# Mutating a minibinder against D,D-heptose 1,7-bisphosphate phosphatase

The target is D,D-heptose 1,7-bisphosphate phosphatase from Candidatus Schekmanbacteria.

Target sequence: MEAVFIDRDGVINENLNGDYVKEWKEFKFLPGVLHSLKLLKTNKVKVVVVSNQSGVAKGLMTEKQLSNVSRYFVKKVKDCGGNIEAIYYCVHNVGENCDCRKPKPGLLLKASKELGIDLNKTYIVGDYISDIEAGVTAGSKTILVRTGRGKETISKRDEWTVEPDYIVSDLSEAVEIIIKSKLKS

Starting binder sequence: QDDDDIEIYLEKDKNGNYVIIFDDDGIKIVIPVLLKSEEEAIKYLKEEAKEFKKGNGSVKIIIILR

Predicted starting complex, target first:
Amino acid sequence: MEAVFIDRDGVINENLNGDYVKEWKEFKFLPGVLHSLKLLKTNKVKVVVVSNQSGVAKGLMTEKQLSNVSRYFVKKVKDCGGNIEAIYYCVHNVGENCDCRKPKPGLLLKASKELGIDLNKTYIVGDYISDIEAGVTAGSKTILVRTGRGKETISKRDEWTVEPDYIVSDLSEAVEIIIKSKLKS
Amino acid sequence: QDDDDIEIYLEKDKNGNYVIIFDDDGIKIVIPVLLKSEEEAIKYLKEEAKEFKKGNGSVKIIIILR
């Protein structure tokens, strides 16, 4: 186990239900997340955040605002004993024909090449089926959480083209699985 | 000036895609972009640097091409 890819909205922070986090005051960590990220660092599992942020393409926020929010939450993670290795964002809208917007695996593939991560030794944790699809395509093991959009995602299970390897309550439970797999290897 | 120096990198990956990297005091944020040429990418970076300068201190632009 080398790394975990973690979706931001609905897994790390509270989802704004059809809106975008545009400033640090709107970014609220979900319960247990900061402790979970500390456990990943303690167990030497790299954390890479991967997120679709089409609010930039829609003109609803700037890349500077996105950078400011990112600086804020990474600093809070570090202050609490965790670490974020890097953050990969797709800032494109649906229909812009990019390679990076989930469910395409582009962000995972780019992180693998740039950070030297073996995708076969990774998990992806997300709250939406596009996270699971991106992970399956990239060769990561996949964990769907019930936080954020997770319950909605599960309610549409008959529409899934892929199955997650695990369905769990939140990031804390996902981290337990990931750490147990590393200890057995 | 303000206390933030932000390094903004432009890279071309092995697939020919351009990538903007924000490196703000050890915080690495990677944003792939839909740009067709180096000239477009440099223009985009210069525009982004102007936006950062409006509210922040200095901005460094480092171009890394592969």

All structures and binding effects described here are computed, and none has been measured.

1. How would you describe the impact of the binder mutations Q1N and D24Q on binding? Positive, according to the prediction. On the binder's second strand, D24 forms a salt bridge with target R71, and Q24 replaces it with a hydrogen bond while still resting against the arginine. Position 1 has no stable contact before or after, and binder V19 loses its packing against target K110. D24Q is the likelier contributor because it touches the target, but neither mutation is tested alone, and the contacts do not explain the gain. This variant becomes the baseline, the design on which further mutations are made.

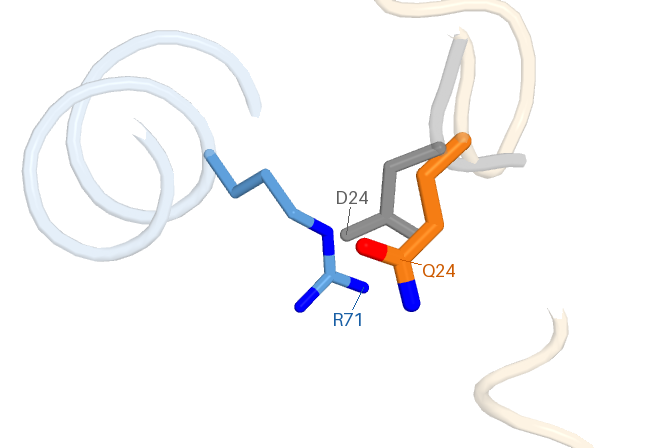
D24Q beside target R71, with the old side chain in gray, the new one in orange and the target in blue. Each close-up shows one of several predicted models, with close polar atoms joined by dashes; the discussion ignores those that don't recur across predictions.

2. Is the F52M variant worth synthesizing if your goal is tighter binding? No, it is predicted to bind far worse. F52, on the binder's helix, lies against K64 and S67 of a target helix. With methionine there, the binder can no longer be placed reliably on the target. Both side chains are hydrophobic, so the site probably depends on the broad, rigid face of the ring, which a flexible chain cannot supply. The baseline keeps F52.

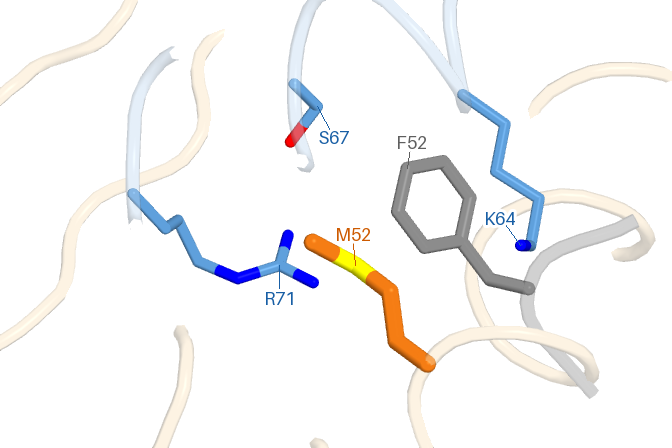
F52M with target K64, S67 and R71.

3. Should the combination of L34M and E51Q be avoided? Yes, predicted binding drops. In the baseline, the binder's loop residue L34 nestles against target H92, E96 and C98, while its helix residue E51 meets target K64 through packing and a backbone hydrogen bond. The variant's placement is too uncertain to read new contacts from. Losing leucine's branched shape could matter, as could losing a negative charge near a lysine, but this step cannot separate the two. Neither mutation is kept.

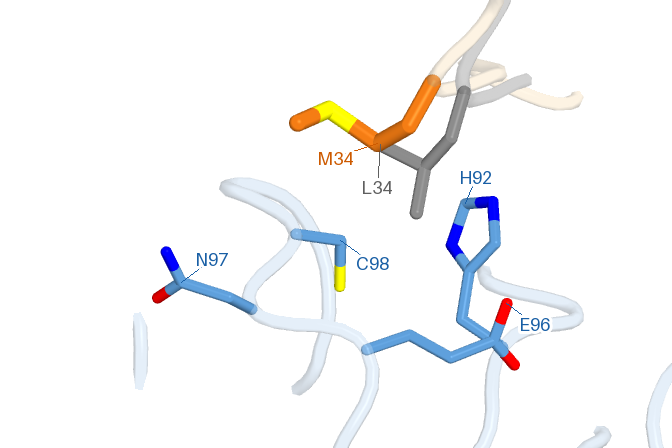
L34M, with the variant superimposed on the baseline's pose, beside target H92, E96, N97 and C98.

4. V30E with E48R would impair recognition of the target: true or false? True, modelled recognition is severely impaired, and no reliable bound arrangement emerges. V30 belongs to the binder's third strand, where its backbone hydrogen bonds to target I87 and Y89 and its side chain meets target Y88. Glutamate is charged and favors strands less than valine does, so it may disturb this pairing. Binder E48 sits near target E63, where arginine looks complementary, but its own effect cannot be read from this pair. The baseline stands.

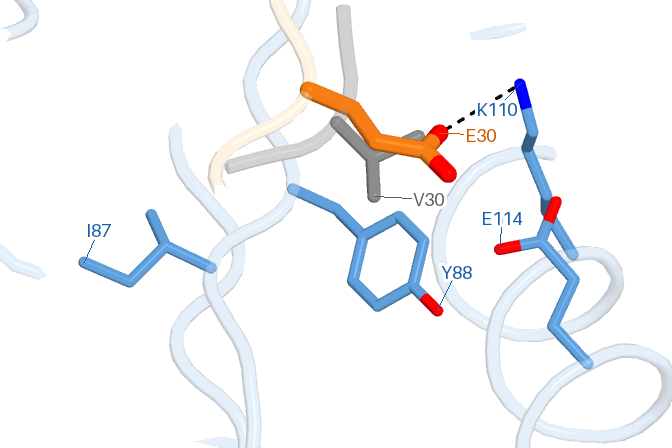
V30E with target I87, Y88, K110 and E114.

5. Should you prioritize a variant with D4E, K28R and E48Y when choosing which binders to make? There is no particular reason to, as predicted binding is about the same. Binder position 4 loses a marginal contact with target R71. R28 keeps the backbone hydrogen bond to target I87 and adds packing against target A86. Y48 removes the like charge near target E63 and lies against both it and K64, while binder F52 slips off target S67. These changes may each be small or may cancel. None is carried forward.

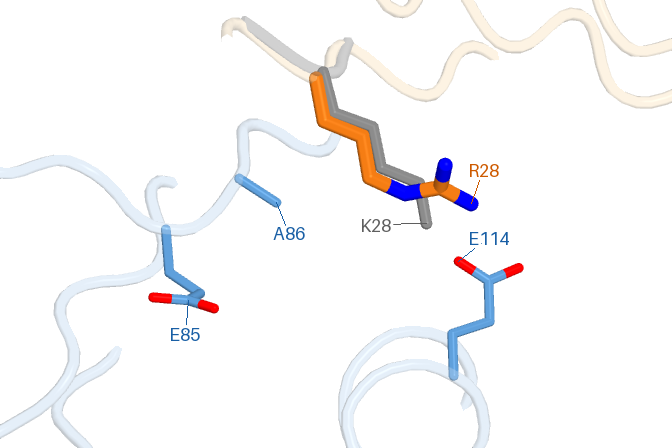
K28R with target E85, A86 and E114.

6. What impact does E48Q have on binding? A strongly positive one, the prediction says. Glutamine is about the size of glutamate and still rests against target E63, but its neutral amide donates a hydrogen bond where two negative charges faced each other before. Binder V19 also regains its contact with target K110. Tyrosine removes the same charge in step 5 without a net gain, albeit alongside other mutations, so the hydrogen bond and the fit probably matter as well as the relief of repulsion. E48Q joins the baseline.

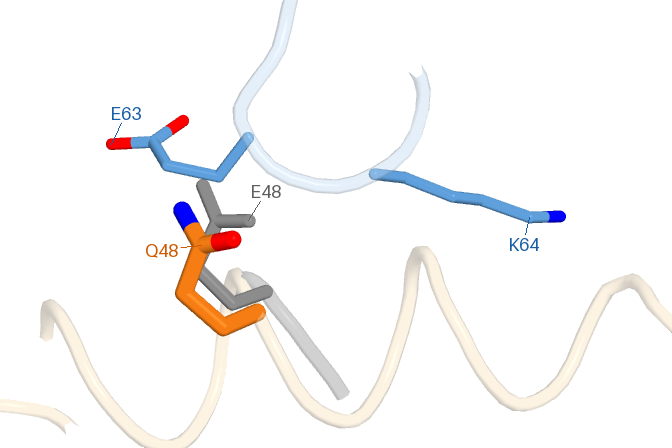
E48Q with target E63 and K64.

7. Is a variant with K14H, N17K and V19Q worth making for tighter binding? Yes, it is expected to bind better. In a binder loop, H14 reaches target K113, whereas K14 has no lasting partner. On the second strand, K17 turns a glancing contact with target D99 into a salt bridge, and Q19 keeps valine's packing against target K110 while hydrogen bonding to it and to target E114. Binder I27 also gains contact with target K75. Long polar side chains appear to suit this charged patch, though the credit cannot be divided. All three mutations enter the baseline.

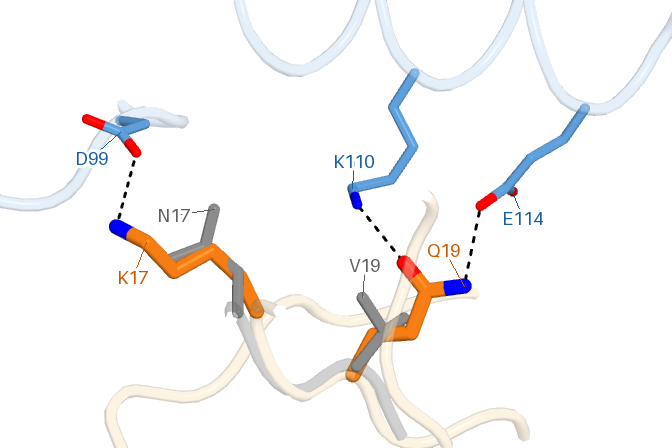
V19Q and N17K with target D99, K110 and E114.

8. Should F22L with E51T be avoided? Yes, computed binding falls. F22, on the binder's second strand, leans on target E63, while the smaller leucine only grazes E63 and S67. T51 touches target T62 but lacks the backbone hydrogen bond that E51 makes to target K64. Binder K54 loses its bond to K64 too, and binder I27 and I31 lose packing against target K75 and Y89, respectively. The binder seems to sit less snugly, and either mutation could be responsible. Both are dropped.

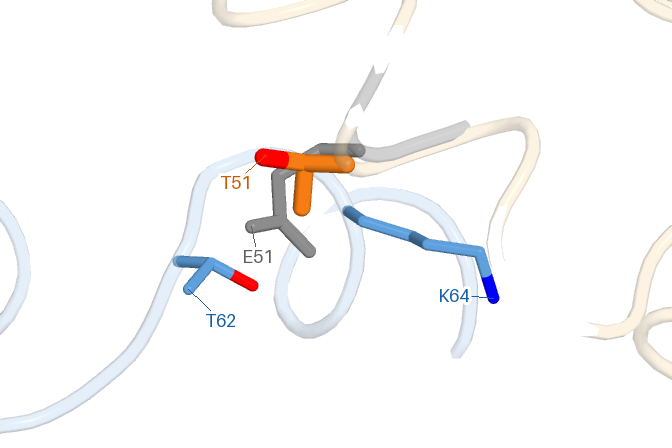
E51T with target T62 and K64.

9. Is it true that Q48Y would impair recognition of the target? Yes, and the predicted loss is large. Tyrosine still touches target E63 but does not reproduce glutamine's hydrogen bond. Contacts shift elsewhere: binder D25 and G26 gain backbone hydrogen bonds to target K78, while binder F52 leaves target S67 and binder K54 loses its bond to target K64. In keeping with steps 5 and 6, a neutral residue seems insufficient here, and the bulky ring probably cannot place its donor where the amide does. Q48 stays.

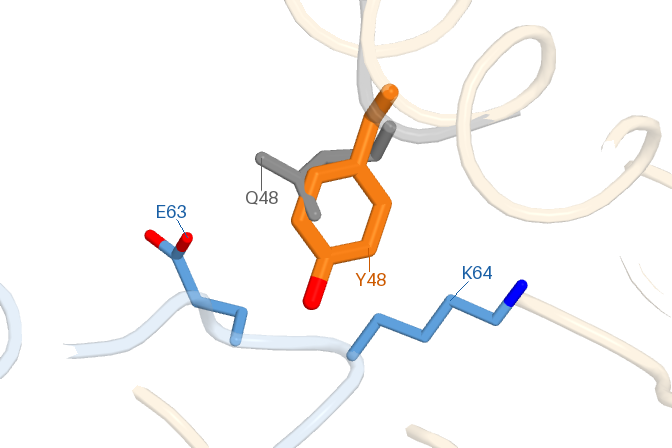
Q48Y with target E63 and K64.

10. Does I27L deserve priority among the binders to make? Not especially, since modelled binding is essentially unchanged. On the binder's third strand, I27 contacts target R71, V74 and K75, whereas leucine contacts target V74 and I87. The salt bridge from binder D25 to target K75 disappears, as does the backbone bond from binder K54 to target K64. The position appears to accept either branched hydrophobic shape, perhaps because both cover V74. The baseline retains I27.

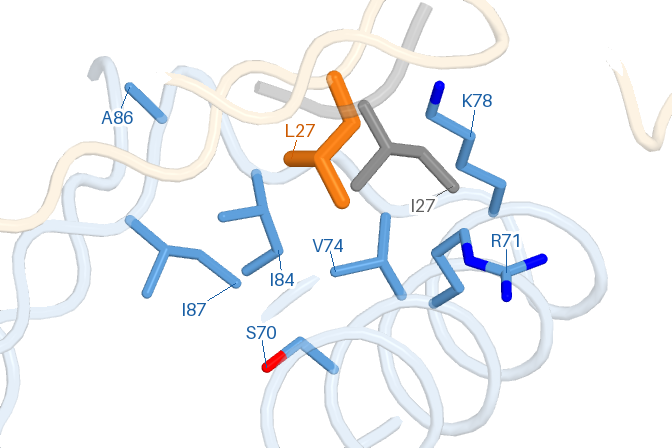
I27L among target residues including R71, V74, K78 and I87.

11. How would you describe the effect of L34G on binding? Negative, going by the prediction. Glycine has no side chain to replace leucine's packing against target H92, E96 and C98, and the position loses all stable contact. Binder D25 and I27 also let go of target K75, although binder G26 gains a backbone bond to target K78. The lost packing is the simplest explanation, and a more flexible binder loop may add to the cost. L34 remains in the baseline.

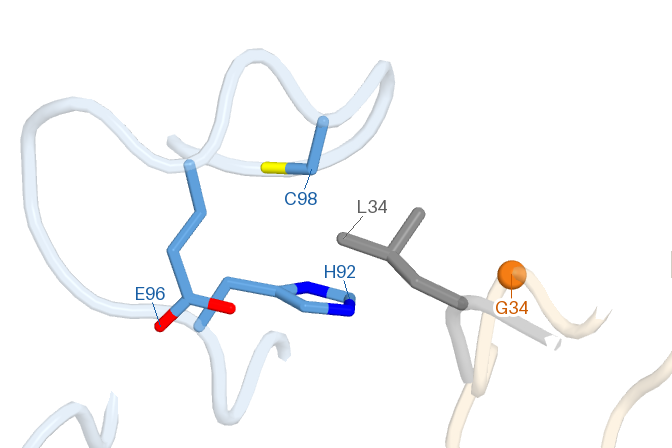
L34G with target H92, E96 and C98.

12. Is a variant combining F22L, Y44R and F52M worth synthesizing? No, it is expected to bind much more weakly. L22 gives up the packing against target E63 and only brushes target S67 and R71. On the binder's helix, R44 replaces tyrosine's hydrogen bond to E63 with a salt bridge, and M52 keeps target K64 but loses S67. Binder I31 also parts from target Y89. F52M is very damaging alone in step 2 and may explain much of this result, but the other shares are unknown. The baseline is unchanged.

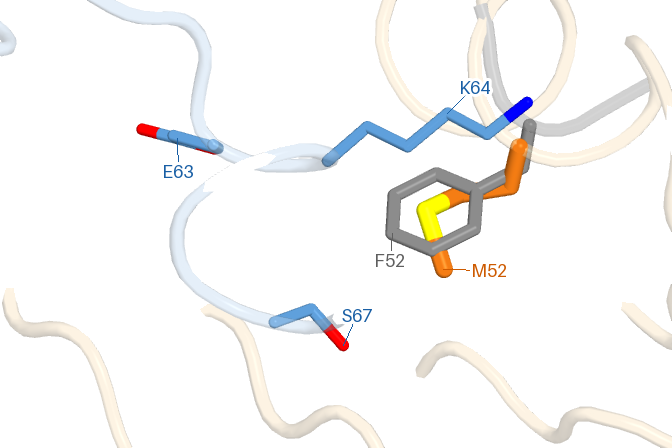
F52M with target E63, K64 and S67.

13. Should you avoid pairing Q48Y with F52M? Yes, predicted binding drops sharply. Y48 lacks the hydrogen bond to target E63, and M52 touches target K64 but not S67. Binder Q24 loses packing against target R71, and binder D25 and I27 lose target K75. New contacts with target K78 and A86 apparently do not compensate. Each mutation is unfavorable alone, and there is no sign that one rescues the other. Neither is adopted.

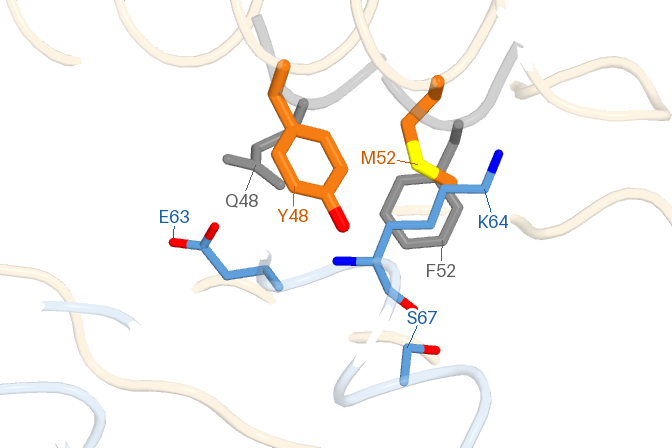
F52M and Q48Y with target E63, K64 and S67.

14. Q19E with Y44R would impair recognition of the target: true or false? True, the computed result is far worse. Binder Q19 hydrogen bonds to both target K110 and target E114, as an amide can both accept and donate. Glutamate forms a salt bridge with K110 but puts a negative charge beside E114. R44 again pairs with target E63, while binder F22 loses E63 and binder I31 moves from target Y89 to E63. Repulsion and disturbed packing plausibly outweigh the new salt bridges, though neither mutation is isolated. The baseline holds.

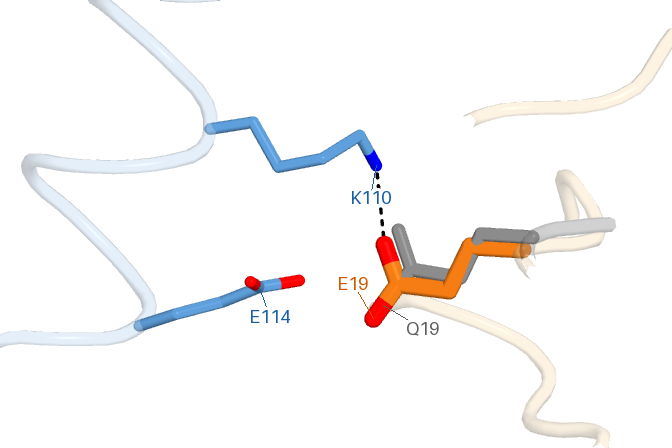
Q19E with target K110 and E114.

15. Should a variant with D4E, Y44R and E47K be prioritized? No, move it down the list, because predicted binding falls. Binder positions 4 and 47 have no persistent target contact before or after, which points tentatively to Y44R. Arginine makes its salt bridge to target E63, but binder F22 loses its packing there, and binder D25 and I27 lose target K75. Every variant containing Y44R fares worse than the baseline, so tyrosine's ring may support the local packing in a way arginine cannot. These mutations are set aside.

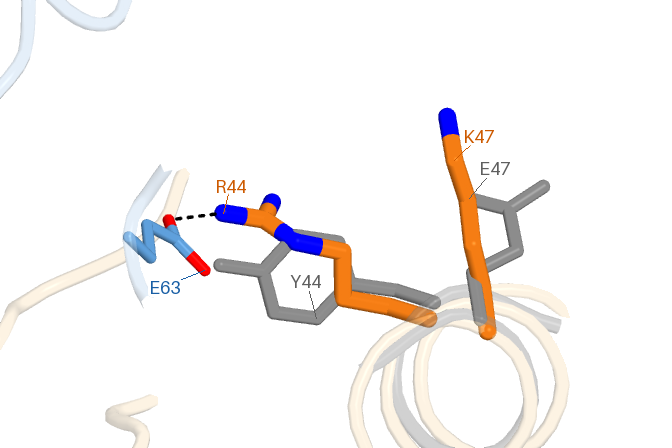
Y44R and E47K with target E63.

16. What is the impact of D25R together with Y44N? Strongly negative, in the prediction. The binder's loop residue D25 forms salt bridges with target R71 and K75. Arginine loses them and brings a positive charge to a positive patch, only skimming target K78. N44, probably too short to reach target E63, has no stable contact, and binder F22, I27 and I31 each lose some packing. Both mutations remove interactions, so the loss cannot be assigned to just one. Neither is kept.

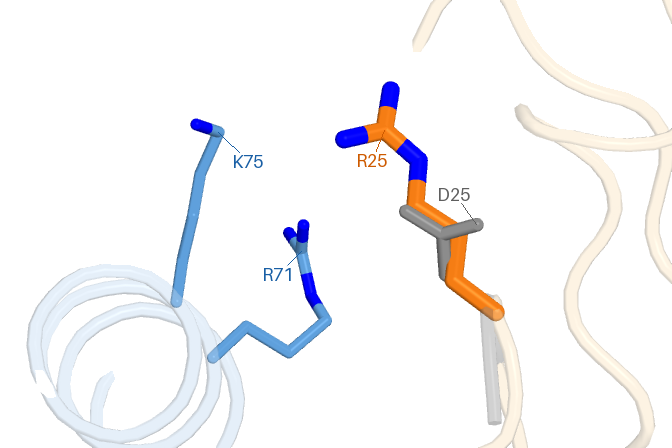
D25R with target R71 and K75.

The best design overall is the baseline from step 7, which carries Q1N, K14H, N17K, V19Q, D24Q and E48Q. It is predicted to bind far better than the starting binder, and its interface is modelled with confidence.

Final binder sequence: NDDDDIEIYLEKDHNGKYQIIFDQDGIKIVIPVLLKSEEEAIKYLKEQAKEFKKGNGSVKIIIILR

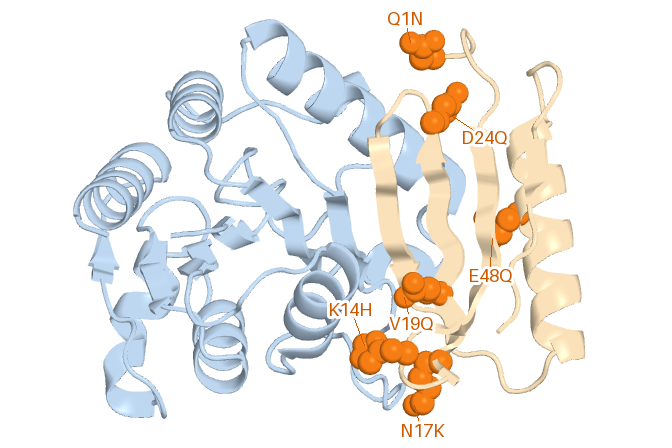
The whole final complex, with the target in pale blue, the binder in pale orange and the side chains that differ from the start as orange spheres.

For this target, the predictions favor a binder strand that pairs, through the backbone of positions 28 and 30, with target I87 and Y89. Hydrophobic side chains at binder I27, I29, V30, I31 and P32 pack around that pairing, and binder L34 extends the packing onto the target's loop. Position 27 accepts leucine about as well as isoleucine.

Along the target helix, the clearest preferences are for glutamine at binder position 48, hydrogen bonding to target E63, and phenylalanine at 52, against target K64 and S67. Evidence from combined mutations also favors keeping the binder's aromatic F22 and Y44, with an amide at 24 and an acid at 25 facing the basic patch around target R71. Across the interface, binder H14, K17 and Q19 are favored as a group, meeting target K113, D99 and the K110 and E114 pair, respectively.

The predictions argue against methionine at binder position 52, tyrosine or glutamate in place of glutamine at 48, and glycine at 34. Less directly, they disfavor glutamate at 19 or 30 and arginine at 25 or 44. A new salt bridge does not by itself signal better predicted binding, particularly when it comes with lost packing or a like charge nearby.